Side-chain swaps in an antibody Fv against an excisionase family protein

The target is an excisionase family DNA binding protein from Betaproteobacteria.

Target sequence (residues unprefixed): MNIELTAAIVRALEIHAARHPRPAHVTITQAAEMLELSRNTVGKMVRHGTFKLNRCGLIPIEQVDAALQPV

Starting Fv (heavy chain H: and light chain L:, each numbered sequentially): VH: EVKLEESGAELVRPGASVTLSCAASGYTFSDHGIHWVKQPPVGGLEWIGTLNLRYDMLAYNQNFKGRATLTADKSSSTAYMELRSLTSEDSAVYYCTRSAKGEYGDDIVYKLDYWGQGTSVTVSS VL: DIQMTQSPSSLSASLGGKVTITCQSSQDIDGNIGWYQHKPGKGPRLLIHYASKLEPDIPSRFSGSGSGRDYSFSISNLEPEDTATYYCLQLYLLPRTFGAGTKLELK

The predicted pose of the binder on its target:
């Protein structure tokens, strides 16, 4: 296996990931960017249980979408 | 220079729909959100919703959900708002505005930094 | 929804003077407030973001301060061009909400 080919495959995977703007799980920073809220606001939402982190410390995208639902 | 150019005035009948446009220039359109804001003839400003083009994220004010649809054409750098089932209460000036990150140390904060000139919509029976 | 209570609703002031406008939010917004100038026939103009951060090309006679629920916006050395309606906007939570506005007139 050729090092240049491996590097090209990695770059292609990185470009593909960047073109999928709605990953299944997101960081606090990503959720803040999606909702256009301050990072501190989203951090408070995690602490207060509005967002519940999975075992990897990430927010499932369904919870970000649900934050936009009317109550 | 960042610029948002809105479409021209609209005169529409009750029950109809209208689609307003907001042509953006001077920045990378897909890196920002576009927000829409209503200014009725009497009263203040009311936020309608946002399309975050980087993440394809939509958010609507409950008062407009089901009647407003926000879209964009990235190839022409133009955002659109369709407002349906119009009544006289929808007579207003409608603004588009760009969201951007503000500066505050290591935190992420947001601002609506550039605004269109507004589109007047008149709903008359 | 976060209510923004803006005061006063209108002001008259003299050239060269100073005015102060306040917004009180219904909950702590952690400085996530912007101040806007709005003139008829034009879109709003952002003056200050994050409570106190002056936007580029905005004169330093405009200022903002506050924290928690209580925020202030001031214009010193008033000029005729400052005749406008001024709004606060909270960006802490969705939906975004504006204050009712303050109409400033110069004598």
């Amino acid at each position: 296996m050729n090092i240049e080919l491996t590097a090209a495959i990695v770059r292609a995977l990185e470009i593909h990931a960047a073109r999928h703007p709605r990953p299944a799980h997101v960081t606090i920073t990503q959720a803040a960017e999606m909702l256009e809220l301050s990072r501190n606001t989203v951090g408070k939402m995690v602490r207060h249980g509005t967002f519940k982190l999975n075992r990897c410390g990430l927010i499932p995208i369904e919870q970000v979408d649900a934050a936009l639902q009317p109550v | 220079e960042v610029k948002l150019e809105e479409s021209g005035a609209e005169l529409v009948r009750p029950g109809a729909s209208v689609t307003l446009s907001c042509a953006a220039s001077g920045y990378t359109f897909s890196d920002h959100g576009i927000h829409w804001v209503k200014q009725p003839p009497v009263g203040g400003l009311e936020w309608i919703g946002t399309l975050n083009l980087r993440y394809d994220m939509l958010a609507y004010n409950q008062n407009f959900k089901g009647r407003a649809t926000l879209t964009a054409d990235k190839s022409s750098s133009t955002a659109y708002m369709e407002l349906r089932s119009l009544t006289s209460e929808d007579s207003a000036v409608y603004y588009c505005t760009r969201s951007a990150k503000g500066e505050y140390g290591d935190d992420i904060v947001y601002k609506l930094d550039y605004w269109g000139q507004g589109t007047s919509v008149t709903v008359s029976s | 929804d976060i209510q923004m209570t803006q005061s006063p609703s209108s002001l008259s002031a003299s050239l060269g003077g100073k005015v102060t406008i306040t917004c009180q939010s219904s909950q702590d917004i952690d400085g996530n407030i912007g101040w806007y100038q709005h003139k008829p026939g034009k879109g709003p103009r952002l003056l200050i973001h994050y409570a106190s951060k002056l936007e580029p090309d905005i004169p330093s006679r405009f200022s903002g301060s506050g924290s928690g629920r209580d925020y202030s916006f001031s214009i010193s050395n008033l000029e005729p061009e400052d005749t406008a309606t001024y709004y606060c906007l909270q960006l802490y939570l969705l939906p975004r909400t504006f204050g009712a506005g303050t109409k400033l007139e110069l004598k």

Every structure, gain, loss and neutral result described here is computed rather than measured.

1. The first trial applies H:S99F/H:D107T/H:I108D to the starting design, where these CDR-H3 residues hydrogen-bond to the target's Glu36, Asn40 and Arg39 backbone, respectively. The modelled interface deteriorates. H:Asp108 gains a salt bridge to Arg39, but H:Phe99 merely rests against Glu36 and H:Thr107 finds no lasting partner, so lost hydrogen bonds may outweigh the gain.

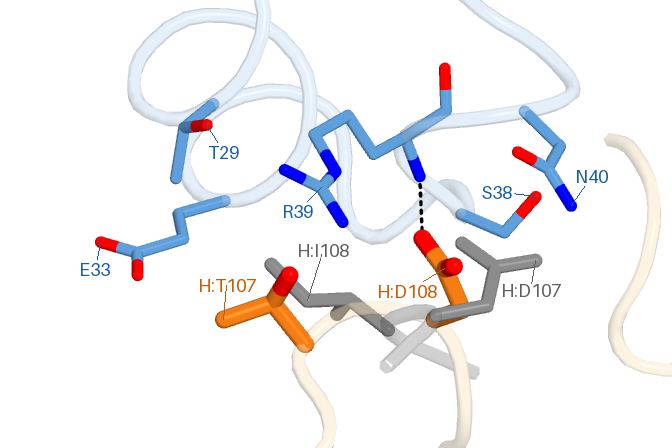
H:D107T/H:I108D near Ser38, Arg39 and Asn40, with old side chains gray, new ones orange and target residues blue. Each close-up shows one of several predicted models, with close polar atoms joined by dashes; the text goes by what most predictions agree on, which may be fewer bonds.

2. Next come H:L58V/H:I108L/L:L93I. H:Leu58 grazes Leu68, H:Ile108 bonds backbone to backbone with Arg39, and L:Leu93 brushes Leu37 and Thr41. The modelled interface holds level, and the starting design remains the running best. H:Leu108 keeps the backbone bond and touches Ala32, suggesting that these similar aliphatic side chains do similar work.

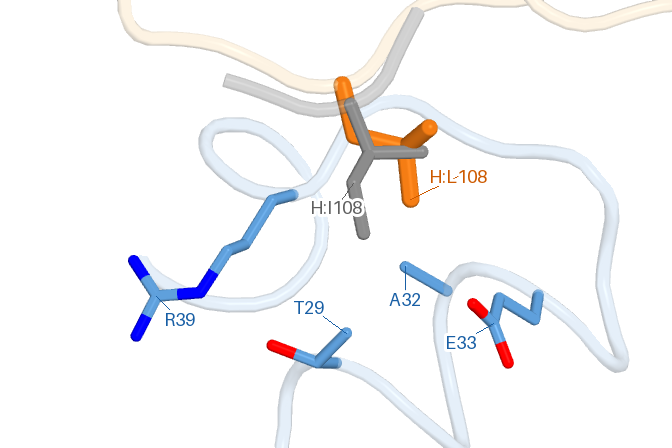
H:I108L beside Ala32 and Arg39.

3. H:R54Y/L:Y92D replaces a CDR-H2 arginine paired with Glu33 and a CDR-L3 tyrosine lying against Thr41. The modelled interface improves, making this the running best. H:Tyr54 has no stable contact, while L:Asp92 hydrogen-bonds to Thr41 and forms a salt bridge with Lys44. That polar fit is a plausible cause, though neither swap is tested alone.

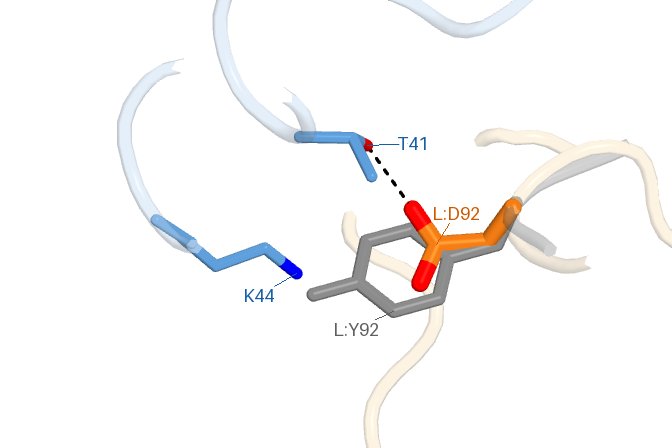
L:Y92D near Thr41 and Lys44, with the old binder overlaid on the new pose.

4. In H:D56S/H:Y110I, the outgoing aspartate hydrogen-bonds to His16, and the tyrosine covers Glu33, Glu36 and Leu37. The modelled interface deteriorates sharply. H:Ser56 only skims Ala17, and H:Ile110 no longer reaches Glu33. A branched side chain may substitute poorly for a broad ring, although the lost His16 bond could also matter.

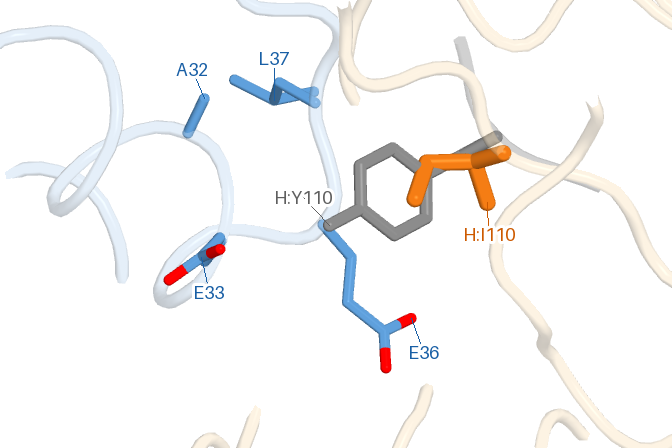
H:Y110I among Ala32, Glu33, Glu36 and Leu37.

5. H:S99E/L:N32L/L:L93W alters the serine bonded to Glu36 and two peripheral residues, L:Asn32 near Ser38 and Thr41, and L:Leu93 near Leu37. A large deterioration follows, and the binder cannot be placed reliably. Repulsion between H:Glu99 and Glu36 is conceivable, but there are no dependable contacts to confirm it.

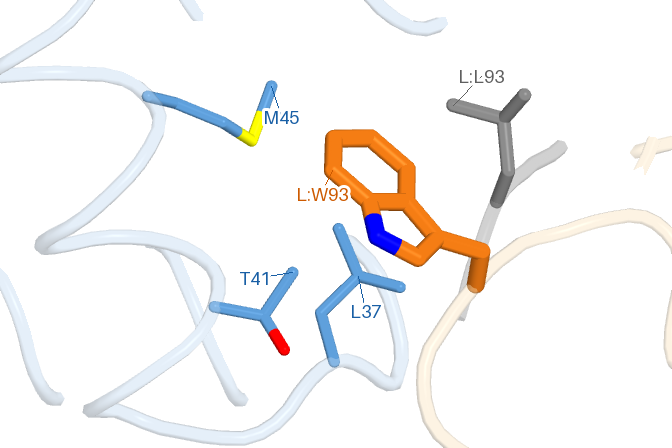
L:L93W with Leu37, Thr41 and Met45.

6. H:S99G/H:I108R changes the same serine and the isoleucine that holds the Arg39 backbone. Again the modelled interface deteriorates severely, leaving no trustworthy pose. Glycine lacks the bonding hydroxyl and arginine might repel Arg39, but both explanations are conjecture.

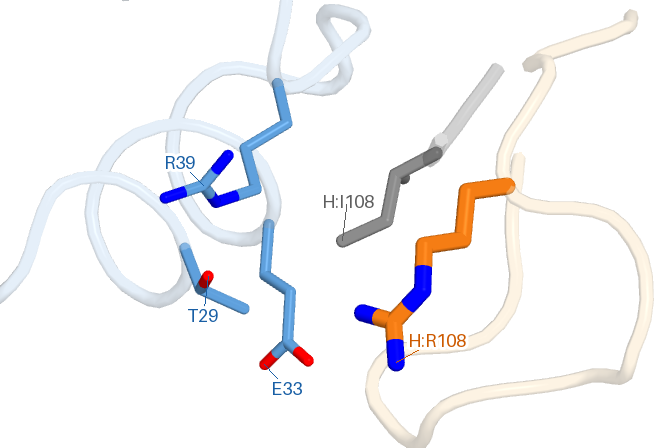
H:I108R with Thr29, Glu33 and Arg39.

7. Before H:Y54L/H:D107P/H:I108Y, H:Tyr54 has no regular partner, while H:Asp107 and H:Ile108 both bond to the Arg39 backbone. With the swaps, the modelled interface deteriorates greatly. Both bonds vanish, H:Tyr108 leans on Thr29, and H:Leu54 stays unengaged. Proline beside a bulky ring may reshape CDR-H3.

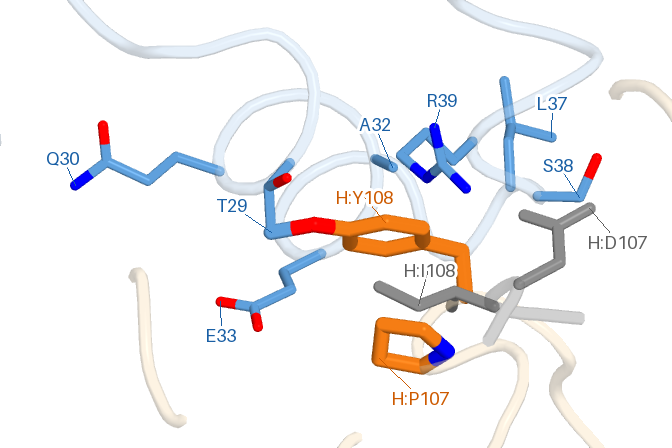
H:D107P/H:I108Y around Thr29, Ser38 and Arg39.

8. The single swap L:L94D replaces a CDR-L3 leucine in glancing contact with Leu35, Ala67 and Leu68. The modelled interface deteriorates. The aspartate makes no persistent contact, probably because this nonpolar patch offers nothing to a charged group that prefers water.

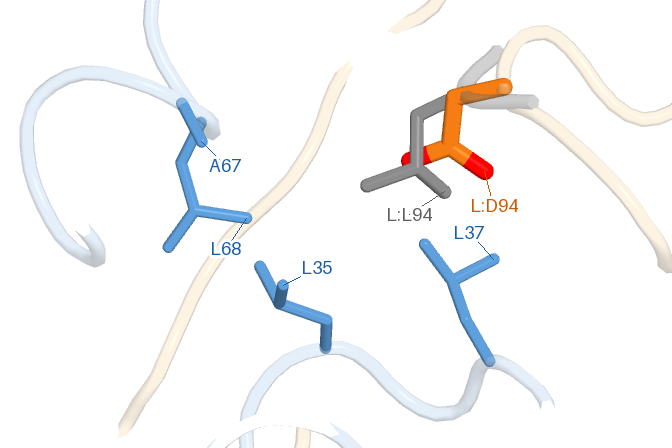
L:L94D near Leu35, Leu37, Ala67 and Leu68.

9. H:T50Y/H:D56S acts on CDR-H2, where H:Thr50 just reaches Glu36 and H:Asp56 bonds to His16. The modelled interface is about as good as before, and the swaps are dropped. H:Tyr50 lies against Glu36 and bonds to the Met34 backbone, perhaps offsetting the loss of the His16 bond and of other backbone bonds.

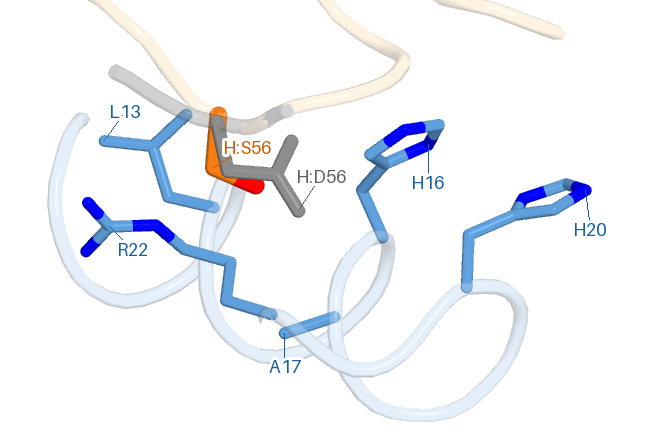
H:D56S near His16, Ala17 and Arg22.

10. H:N52L removes a CDR-H2 amide that hydrogen-bonds to Glu36 and the Glu33 backbone. On this swap alone, the modelled interface deteriorates. Leucine nestles against Met34 and Glu36, but that contact apparently cannot repay the missing hydrogen bonds.

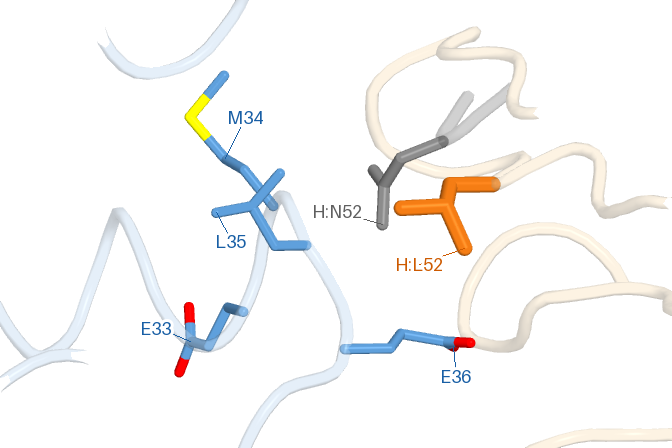
H:N52L beside Glu33, Met34 and Glu36.

11. H:N52D exchanges the same partner of Glu33 and Glu36 for an acid of similar shape. Here too the modelled interface deteriorates. H:Asp52 puts negative charge close to Glu36 and, like leucine, lacks a side-chain donor. Together, the two trials suggest that this position needs to donate hydrogen bonds.

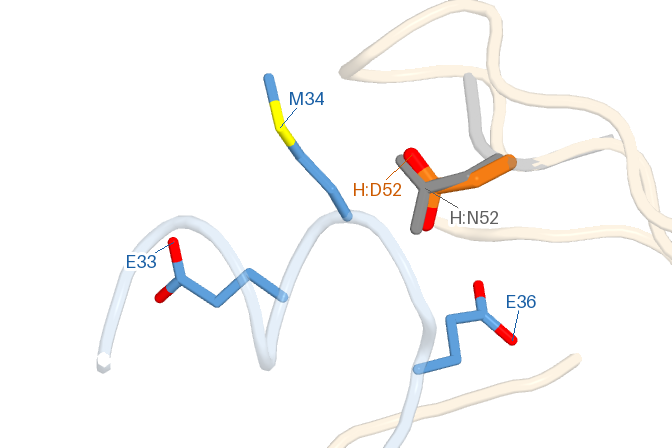
H:N52D beside Glu33, Met34 and Glu36.

12. H:L53K/H:D56Q/L:R96F replaces an unengaged leucine, the aspartate bonded to His16, and an arginine bonded to the Leu35 and Glu36 backbone. The net effect is neutral, so the running best stands. H:Lys53 stays free, H:Gln56 meets Arg22, and L:Phe96 touches Leu37. New bonds from the binder's backbone to Glu36 and Arg22 may help balance those lost.

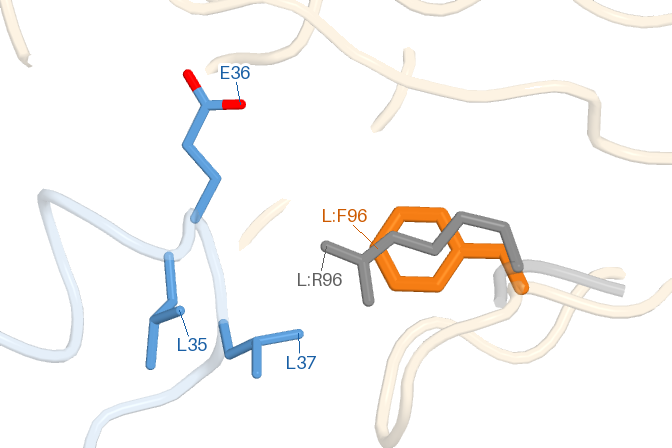
L:R96F next to Leu35, Glu36 and Leu37.

13. H:Y54L/H:D107L puts leucines in place of the unpartnered tyrosine and the aspartate bonded to the Arg39 backbone. The modelled interface deteriorates. Neither leucine settles on the target, and H:Ile108 loses its own bond to Arg39, hinting that a polar neighbor helps position it.

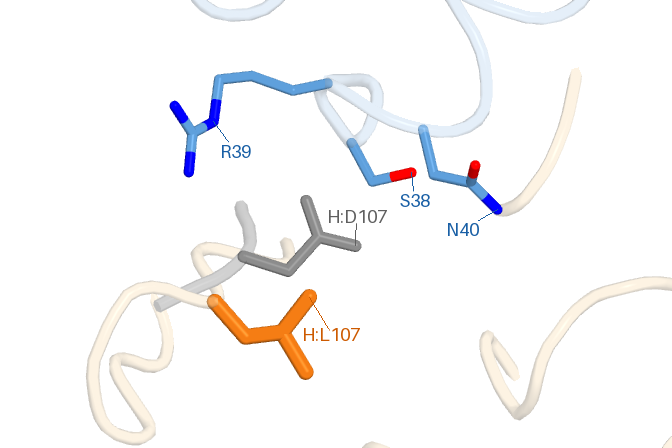
H:D107L near Ser38, Arg39 and Asn40.

14. H:Y110N trades the ring spanning Glu33, Glu36 and Leu37 for a small amide. The result is a deterioration of the modelled interface. H:Asn110 bonds to the Leu37 backbone, but the pose shifts. Despite new light-chain contacts, H:Ile108 loses its Arg39 bond and L:Asp92 its Lys44 salt bridge, so the ring probably helps seat the Fv.

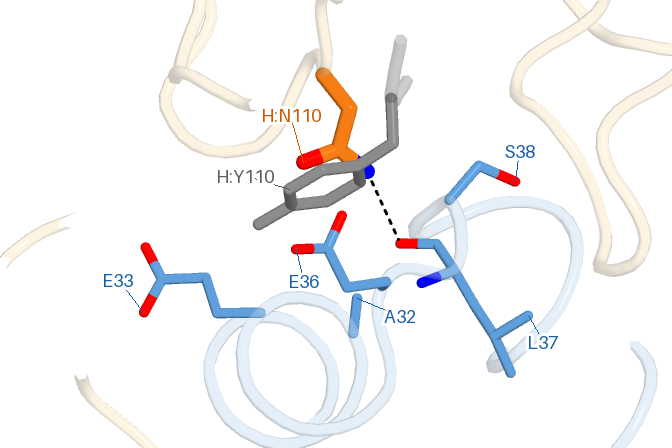
H:Y110N among Glu33, Glu36, Leu37 and Ser38.

15. H:T50R returns to the threonine at the edge of Glu36. The modelled interface improves, and the swap joins the running best. H:Arg50 forms a salt bridge with Glu36 and bonds to the Met34 and Leu35 backbone. Its reach and positive charge seem to suit this cluster of oxygens well enough to outweigh a few contacts lost elsewhere.

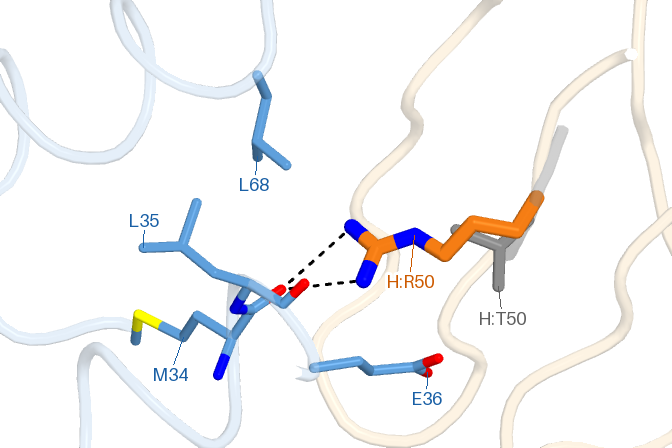
H:T50R with Met34, Leu35 and Glu36.

16. H:D107N/H:Y110F/L:D92H changes an aspartate now resting against Arg39, the tyrosine over Glu36 and Leu37, and the aspartate engaging Thr41 and Lys44. The modelled interface improves, and all three are kept. H:Asn107 bonds to the Arg39 and Asn40 backbone, H:Phe110 adds contact with Ala32, and L:His92 retains the Thr41 bond without the salt bridge. A snugger CDR-H3 may be responsible, though no swap is isolated.

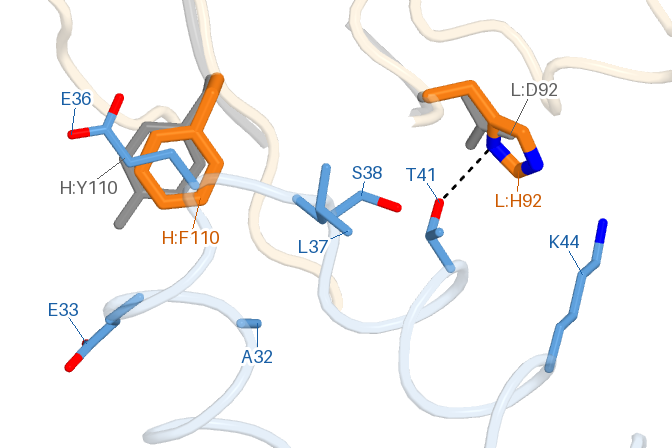
H:Y110F/L:D92H with Ala32, Glu36, Leu37, Thr41 and Lys44.

The overall best carries H:T50R/H:R54Y/H:D107N/H:Y110F/L:Y92H, and its confidently modelled interface is greatly improved over the start.

Final sequence: VH: EVKLEESGAELVRPGASVTLSCAASGYTFSDHGIHWVKQPPVGGLEWIGRLNLYYDMLAYNQNFKGRATLTADKSSSTAYMELRSLTSEDSAVYYCTRSAKGEYGDNIVFKLDYWGQGTSVTVSS VL: DIQMTQSPSSLSASLGGKVTITCQSSQDIDGNIGWYQHKPGKGPRLLIHYASKLEPDIPSRFSGSGSGRDYSFSISNLEPEDTATYYCLQLHLLPRTFGAGTKLELK

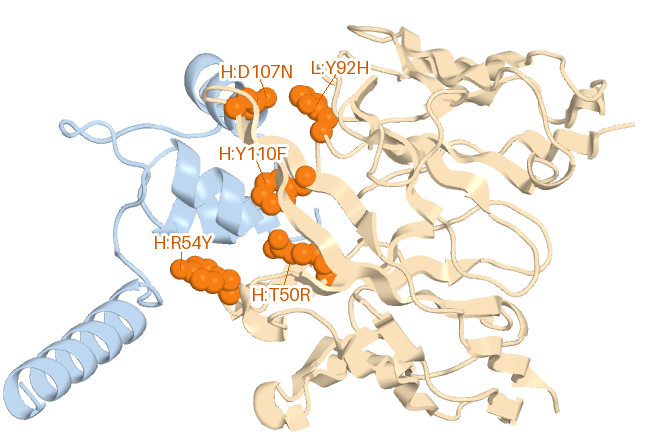
The whole final complex, with the target pale blue, the binder pale orange and side chains that differ from the start as orange spheres.

Against this target, the predictions favor surrounding Glu36 with hydrogen-bond donors and positive charge, supplied by H:His35, H:Arg50, H:Asn52 and H:Ser99. Single swaps support the arginine and asparagine most directly. Nearby, H:Tyr55 and H:Lys101 engage Glu33, while nonpolar H:Met57 covers Met34 and Leu68, and L:Leu94 meets Leu37.

In CDR-H3, they favor an aromatic ring at H:110, an aliphatic residue at H:108 with its backbone bond to Arg39 intact, and a small polar residue at H:107 that can bond to the target's backbone. At L:92, both retained side chains hydrogen-bond to Thr41. The preferences at H:107, H:108 and L:92 are less certain because they rest on combined swaps.

The predictions discourage acids beside Glu36 or the nonpolar patch around Leu68, trading the H:Asn52 donor for hydrophobic bulk, and removing the ring at H:110. Every combination that replaces H:Ser99 also fares worse, so that small hydroxyl is best left in place.